Researcher: The target is a four-helix bundle protein from Lachnospiraceae, possibly one domain of a larger chain, and the binder is a nanobody.

Target: MVYPEGKRTEVKGAEPMNQELEMQAMDFAIHVAELVKYLREEGGNFPLCDRLLTAATGLGCDCRAWSREGSGRVLGRALLLTEEIDYVLEIALRAGYLNDKQSRPIREDCKRLRRQLETCAREIRE

Starting nanobody: EVQLVESGGGLVQAGGSLRLSCAASGRTFSTYYMGWFRQAPGKERTFVARISSSGGSTYYADSVKGRFTISRDNAKNTVYLQMNSLKPEDTAIYYCAAGEILDYRFEGAYWGQGTQVTVSS

Here is the predicted structure of the unmutated complex.
């Protein structure tokens, strides 16, 4: 899939899945940043805040790179980052920094992003 | 705990504009995701718009995208809904919702009592 203008006659986005993934990953990273702000200021200063934010922004950057360049290399890294984020969120939950109600939407969104990335990675390998 | 009071509803002609406000009482308004929902007579409450606690992320239902704008002023503990190009199908009771930290789907949200918006042709 190539992004240069003029290579395609399609009027709407040529790679809707890639663009949707990039937009969802950006929105997810913003939610993580909001969570980190809470954890630092109100929620007991969770010691893994920096790691959580770094993983979320790395995921967003990888999704952007995939959307713009189509590089399959970044999909593997993005998948590992979703696992890292899920793991750190579970630590926050089980260590008492978040309760289940607080963490459920962001954990579900992380899993949804992982499934989308798995689909993209499978399609490249096949 | 938070209490929410909507205001700014009323009767407006099609094509007109209206600005709704939602004043929040209680502490830590800046940590809440805020949203607007609406309920037409005989129908279920439906999502209209959401804004993240910092204001950095907004999201709109397709039916209002491009016509409505959600915003917030954390210094005034207030969220707004600017409604432009109003249509009769926008007629509903509009509810403000507050989702505590990360409840951006509003599954355990606090709700206001609503404000009526009526759009006449």
């Amino acid at each position: 899939m190539v992004y240069p203008e003029g290579k395609r006659t399609e009027v709407k986005g040529a790679e809707p899945m890639n663009q949707e993934l990039e937009m969802q990953a950006m929105d997810f990273a913003i939610h993580v940043a909001e969570l980190v702000k809470y954890l630092r200021e109100e929620g007991g200063n969770f010691p893994l805040c920096d790691r959580l934010l770094t993983a979320a922004t790395g995921l967003g950057c990888d999704c952007r790179a995939w959307s713009r360049e189509g590089s399959g290399r970044v999909l593997g890294r993005a998948l590992l980052l979703t696992e890292e984020i899920d793991y750190v969120l579970e630590i926050a939950l089980r260590a008492g920094y978040l309760n289940d109600k607080q963490s459920r939407p962001i954990r579900e969104d992380c899993k949804r992003l992982r499934r989308q990335l798995e689909t993209c990675a499978r399609e490249i390998r096949e | 705990e938070v209490q929410l009071v909507e205001s700014g509803g009323g009767l407006v002609q099609a094509g007109g504009s209206l600005r709704l406000s939602c004043a929040a009482s209680g502490r830590t308004f800046s940590t809440y995701y805020m949203g607007w929902f609406r309920q037409a007579p005989g129908k279920e409450r439906t999502f209209v718009a959401r804004i993240s606690s910092s204001g950095g992320s907004t999201y709109y239902a397709d039916s209002v995208k491009g016509r409505f704008t959600i915003s917030r002023d954390n210094a005034k503990n207030t969220v707004y809904l600017q409604m432009n190009s109003l249509k009769p199908e926008d007629t509903a009771i509009y509810y403000c919702a507050a989702g505590e930290i990360l409840d951006y789907r509003f599954e355990g949200a606090y709700w206001g009592q609503g404000t009526q918006v009526t759009v006449s042709s």

What is the site like?

Modeller: It is a helical surface mixing charged and nonpolar side chains, though the model cannot place the starting nanobody with confidence. All structures and outcomes here are computed, and none has been checked by experiment. Numbering is sequential along each chain, without an antibody scheme. Each variant is compared with the baseline, the best design so far.

Researcher: What does S53K in CDR2 do?

Modeller: Predicted binding is about the same. Neither serine nor lysine gives a reliable pose, so there are no contacts to compare.

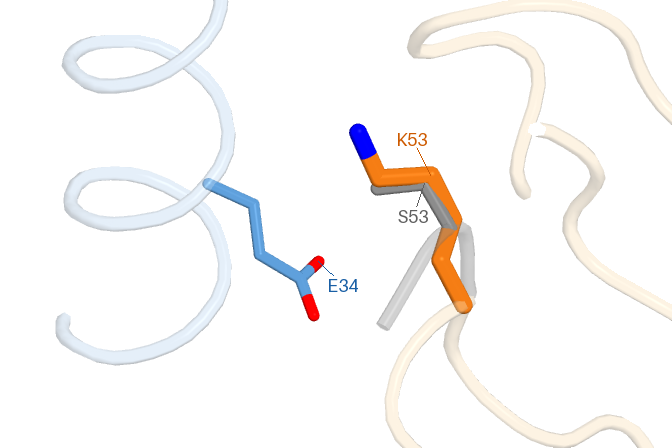
S53K near target Glu34, with the old side chain gray, the new one orange and target residues blue. In every panel, a dashed line is a polar contact in that particular model; the discussion ignores those that don't recur across predictions.

Researcher: And R50Y in CDR2 with R105V in CDR3?

Modeller: Computed binding goes down. The binder loses positive charge, but with its placement still uncertain, neither mutation can be singled out.

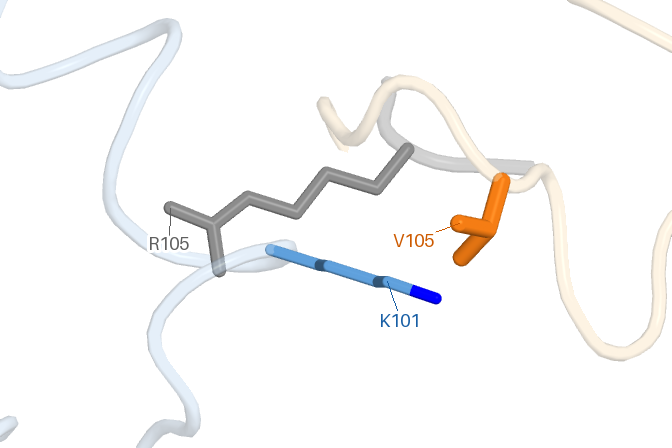
R105V near target Lys101, with the old binder laid onto the new pose.

Researcher: What about Y104M in CDR3?

Modeller: It comes out level in the prediction. Trading the aromatic ring for a flexible side chain leaves the pose unresolved.

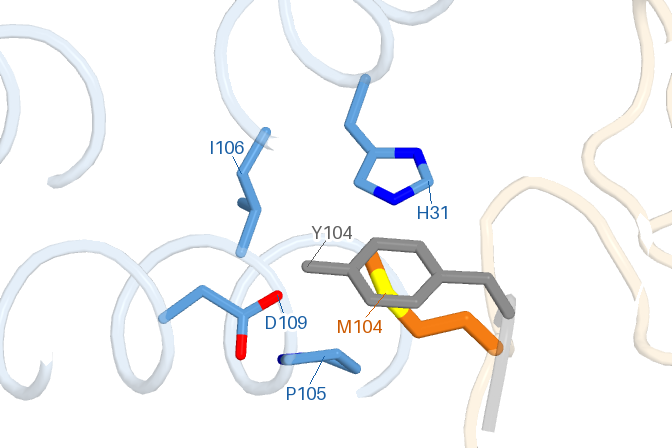
Y104M with target His31, Pro105, Ile106 and Asp109.

Researcher: R105S and E107S together?

Modeller: Computed binding hardly moves. Opposite charges leave CDR3 together, and no dependable interface emerges.

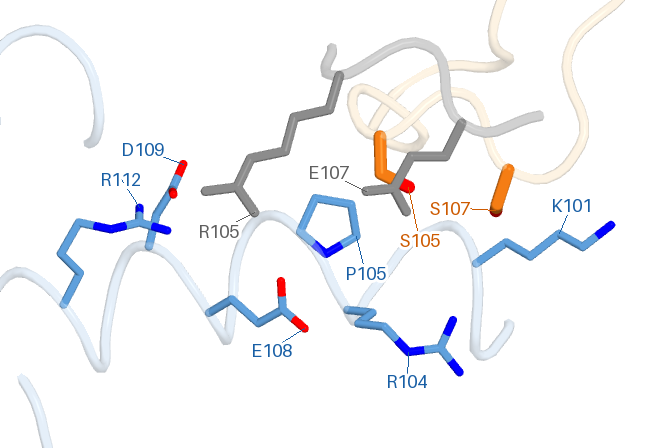
R105S and E107S with target Arg104, Pro105, Glu108, Asp109 and Arg112.

Researcher: How does S52H in CDR2 fare?

Modeller: The nanobody is about as likely to bind, by the model. Histidine's polar ring does not settle the pose, and the starting sequence remains the baseline.

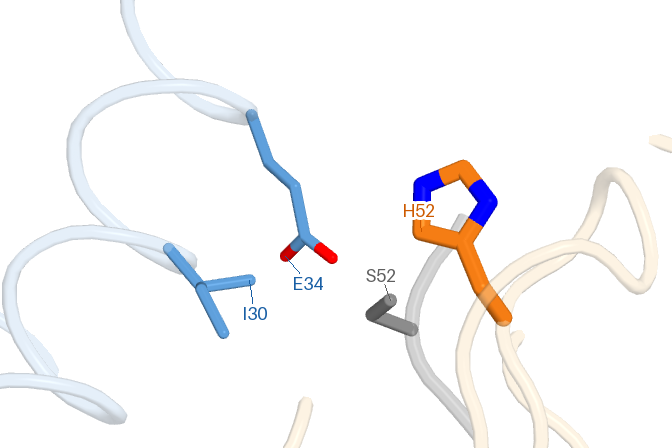
S52H with target Ile30 and Glu34.

Researcher: And S52F?

Modeller: Predicted binding is stronger. A confident pose appears, with binder Phe52 lying against target Glu34 and Lys37. Those charged residues have nonpolar stems, which probably suit a hydrophobic ring better than serine or histidine. S52F is carried forward.

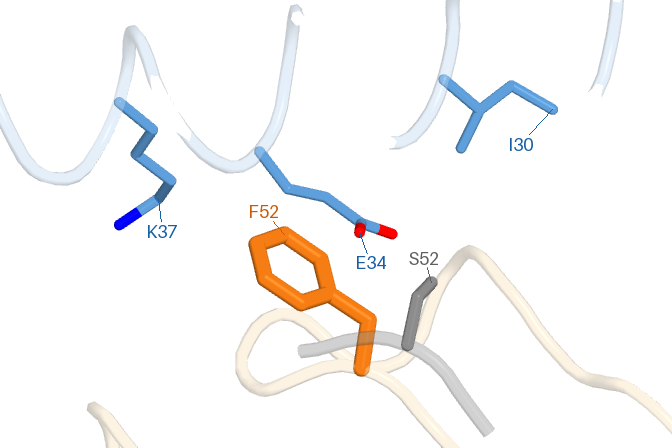
S52F with target Ile30, Glu34 and Lys37.

Researcher: What happens with Y104R?

Modeller: It comes out far behind in the prediction. In the baseline, binder Tyr104 rests against target His31 and Pro105 and hydrogen-bonds to Asp109 and the Pro105 backbone. With arginine, the pose becomes uncertain, suggesting that a positive charge cannot replace the ring and hydroxyl. Methionine may have looked harmless because there was no settled interface to lose.

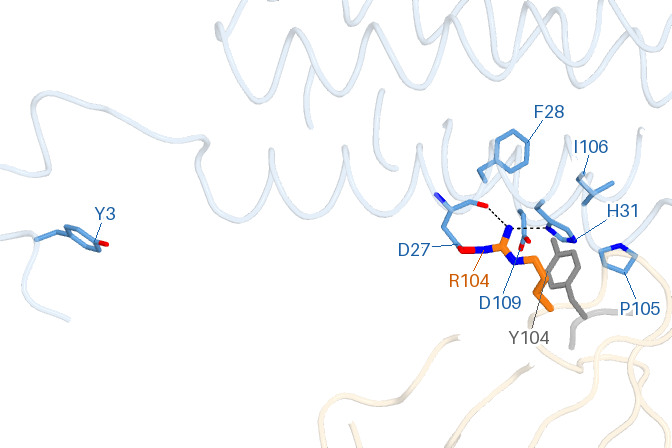
Y104R with target His31, Pro105, Ile106 and Asp109.

Researcher: And L102K, also in CDR3?

Modeller: Computed binding goes down sharply. Binder Leu102 sits against target Leu35 and Gln102, whereas the lysine variant has no reliable placement. A long, charged side chain probably fits this partly nonpolar spot poorly.

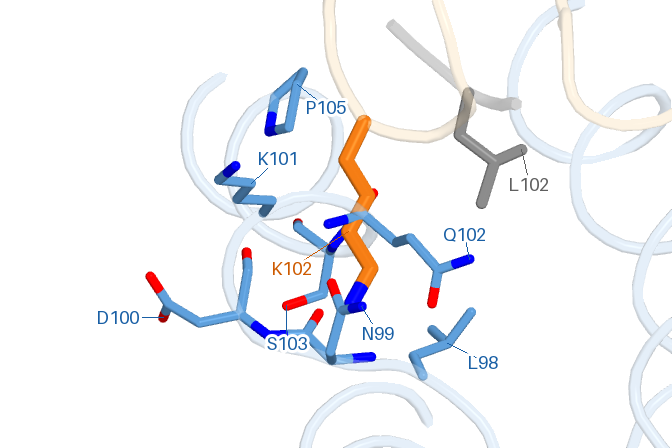
L102K with target Leu98, Gln102 and Pro105, the variant laid onto the earlier design's pose.

Researcher: What about T31N in CDR1 with S53D?

Modeller: That variant is more likely to bind, by the model. Binder Thr31 only grazes target Glu42, while asparagine hydrogen-bonds to it. Binder Ser53 has no lasting contact, while aspartate forms a salt bridge with target Lys37. The pose also shifts. Both pairings make chemical sense, but the credit cannot be divided, and both mutations join the baseline.

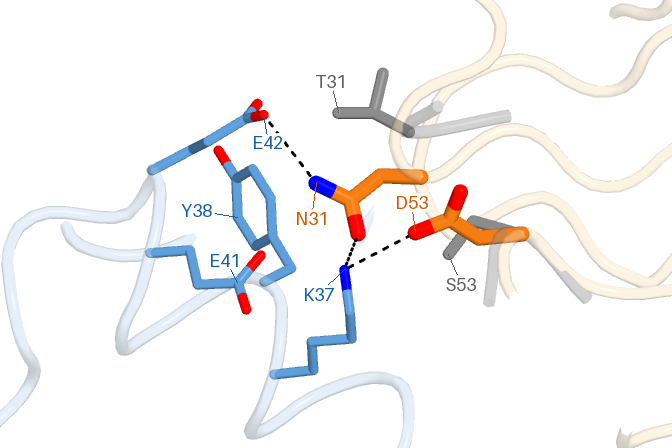
T31N and S53D with target Lys37, Tyr38, Glu41 and Glu42.

Researcher: Y32R, next door in CDR1?

Modeller: It comes out ahead in the prediction. Binder Tyr32 makes no consistent contact, but arginine reaches target Glu42 with a salt bridge, the likely source of the gain. Binder Asn31 also settles against Glu42, while Phe52 loses its packing on target Lys37. Y32R is kept.

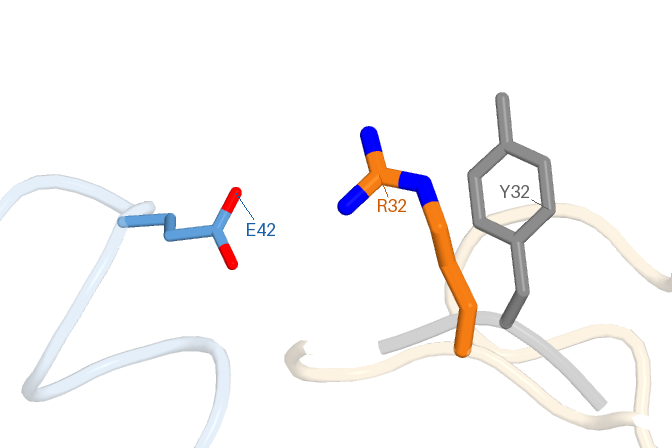
Y32R with target Glu42.

Researcher: What does R105D do?

Modeller: Predicted binding is weaker. Binder Arg105 forms salt bridges with target Glu108 and Asp109, and both packs against Pro105 and bonds to its backbone, despite lying near the positive Arg112. Aspartate keeps none of this, presumably being too short and repelled by the acidic pair. New packing of binder Asn31 on target Lys37 does not compensate.

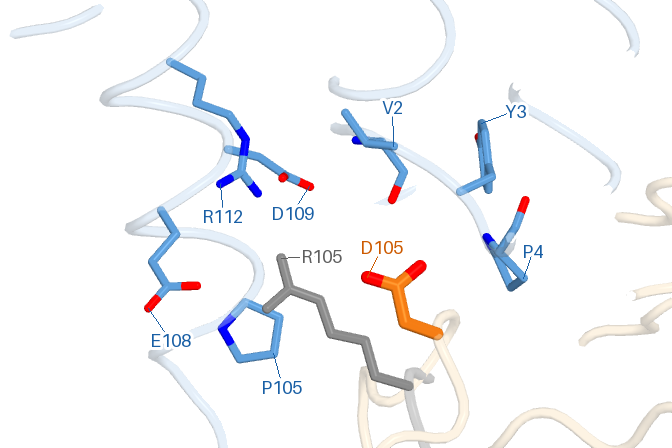
R105D with target Pro105, Glu108, Asp109 and Arg112.

Researcher: And Y104F with R105S?

Modeller: The variant is much less likely to bind, by the model. Binder Phe104 still packs against target His31 and Pro105, and now Ile106, but tyrosine's hydrogen bonds to Asp109 and the Pro105 and Ile106 backbone are gone. Binder Ser105 merely brushes Pro105, without arginine's salt bridges. Binder Arg50 gains a hydrogen bond to target His31, but the polar losses probably dominate. Each mutation's share is unknown.

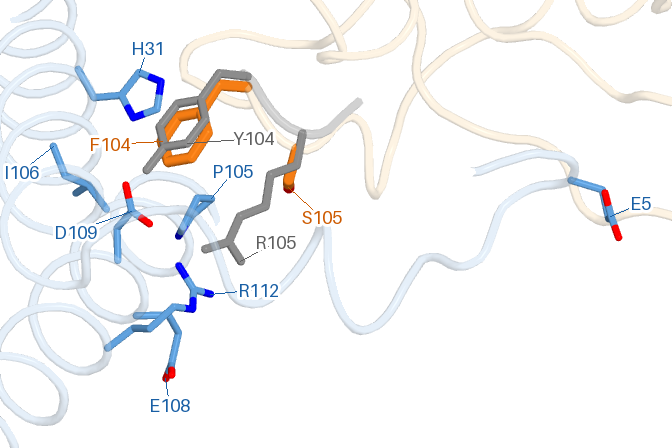
Y104F and R105S with target His31, Pro105, Ile106, Glu108 and Asp109.

Researcher: How about F52Y?

Modeller: Computed binding goes down. Tyrosine keeps phenylalanine's packing on target Glu34 and adds a hydrogen bond to its backbone, so the contacts do not explain the loss. Phe52 stays.

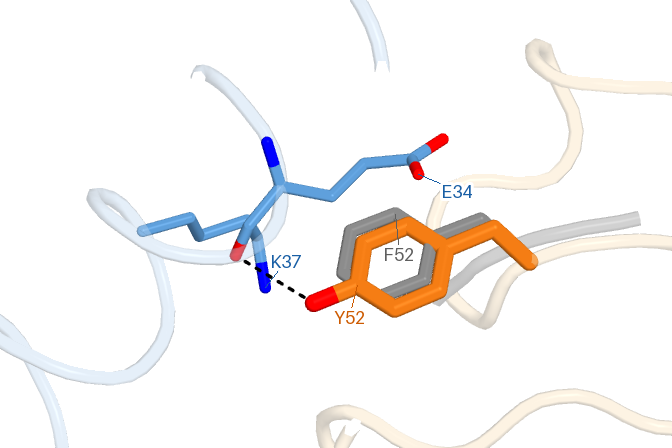
F52Y with target Glu34 and Lys37.

Researcher: And L102G?

Modeller: Predicted binding is much stronger. Binder Leu102 presses against target Leu35 and Tyr38, while glycine only skims Leu35, Gln102 and Pro105. Binder Asn31 gains packing on target Lys37, and binder Arg105 loses it on Pro105. Fewer contacts do not readily explain a gain, but glycine may relieve crowding or let the loop bend, which would also fit the lysine result. This becomes the baseline.

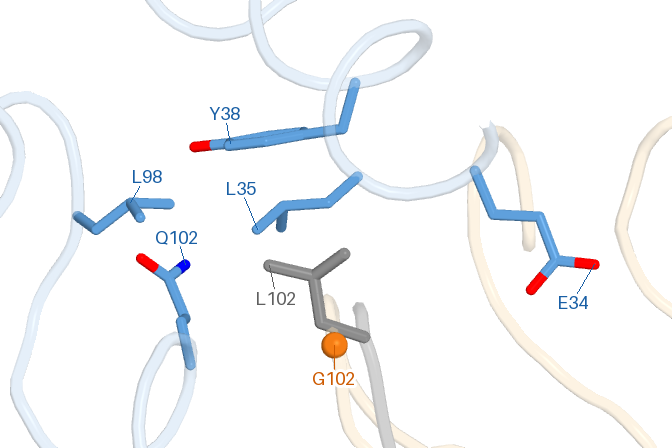
L102G with target Leu35, Tyr38 and Gln102.

Researcher: What about N31T with G102L?

Modeller: Computed binding drops steeply. Binder Asn31 hydrogen-bonds to target Lys37, Glu41 and Glu42 and packs against Lys37 and Tyr38, while threonine holds no contact. Leucine again meets target Leu35, Tyr38 and Gln102. The pose shifts, bringing binder Tyr104 against target Ile106, and binder Arg32 into a salt bridge with target Glu41 but near the positive Lys37. Leucine alone already trails glycine by a wide margin, so threonine's cost is unclear.

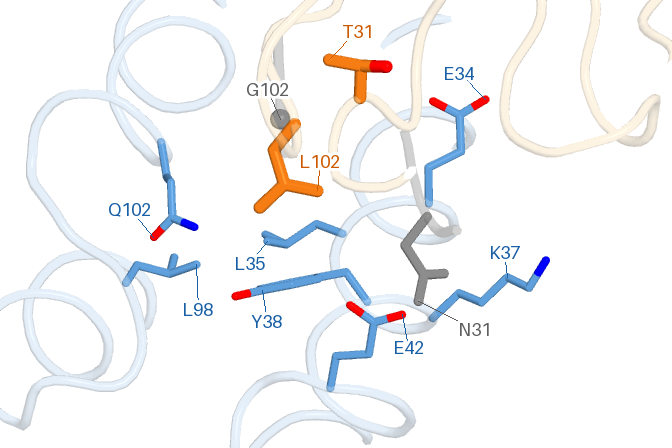
G102L and N31T with target Leu35, Lys37, Tyr38, Glu42 and Gln102.

Researcher: What does R50G do?

Modeller: It falls behind in the prediction. Binder Arg50 only lightly contacts target His31, and glycine loses that. The pose moves, with binder Tyr59 gaining packing on target His31 and a hydrogen bond to Glu34, and binder Tyr104 meeting target Ile106. These contacts leave the loss unexplained, though arginine may support the neighbouring loops.

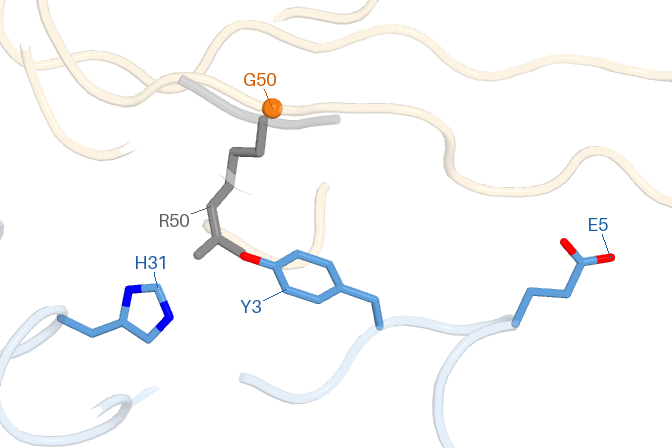
R50G with target Tyr3, Glu5 and His31.

Researcher: And R105P?

Modeller: Predicted binding is far weaker. Binder Arg105 bridges to target Glu108 and Asp109, and with proline the model no longer finds a convincing pose. Proline has no charge and constrains the backbone, so it may also disturb binder Tyr104.

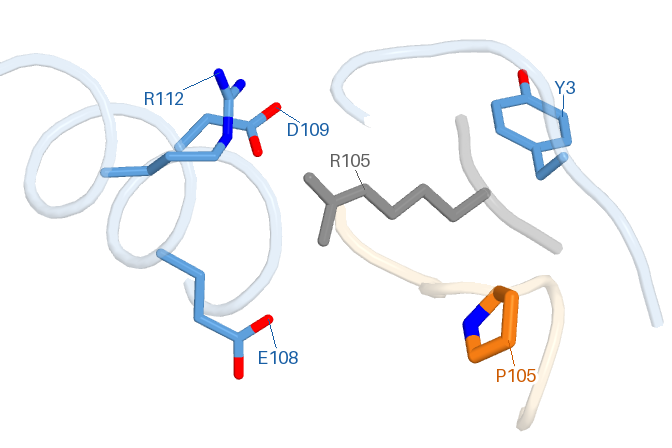
R105P with target Glu108, Asp109 and Arg112, the variant laid onto the earlier design's pose.

Researcher: Which design is best overall?

Modeller: The one carrying T31N, Y32R, S52F, S53D and L102G. Its predicted binding is far stronger than the start's, with a confidently modelled interface.

Final nanobody: EVQLVESGGGLVQAGGSLRLSCAASGRTFSNRYMGWFRQAPGKERTFVARIFDSGGSTYYADSVKGRFTISRDNAKNTVYLQMNSLKPEDTAIYYCAAGEIGDYRFEGAYWGQGTQVTVSS

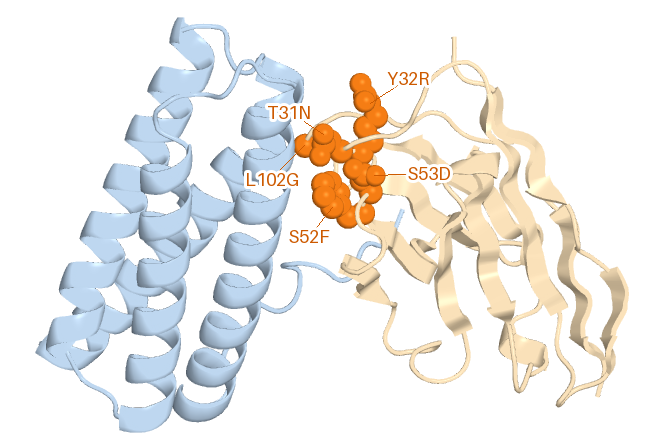
The final complex, with the target pale blue, the binder pale orange and side chains that differ from the start as orange spheres.

Researcher: So what does this target want from a binder?

Modeller: Along one helix, the predictions favor a hydrophobic ring at binder position 52, against target Glu34 and Lys37. They also favor, as a pair, an amide at 31 bonding to Lys37, Glu41 and Glu42 and an acid at 53 meeting Lys37. Arginine is preferred at 32, although its salt bridge to Glu42 is not among the final contacts. Binder Tyr33 and Ser57 hydrogen-bond to target Glu34, and binder Ile101 packs against target Tyr38 and Gln102, though none of these was varied.

In CDR3, the predictions favor glycine at 102, tyrosine at 104 for packing and hydrogen bonds around target His31, Pro105 and Asp109, and arginine at 105 facing target Glu108 and Asp109. They argue against leucine or lysine at 102, arginine at 104, aspartate or proline at 105, tyrosine at 52 and glycine at 50.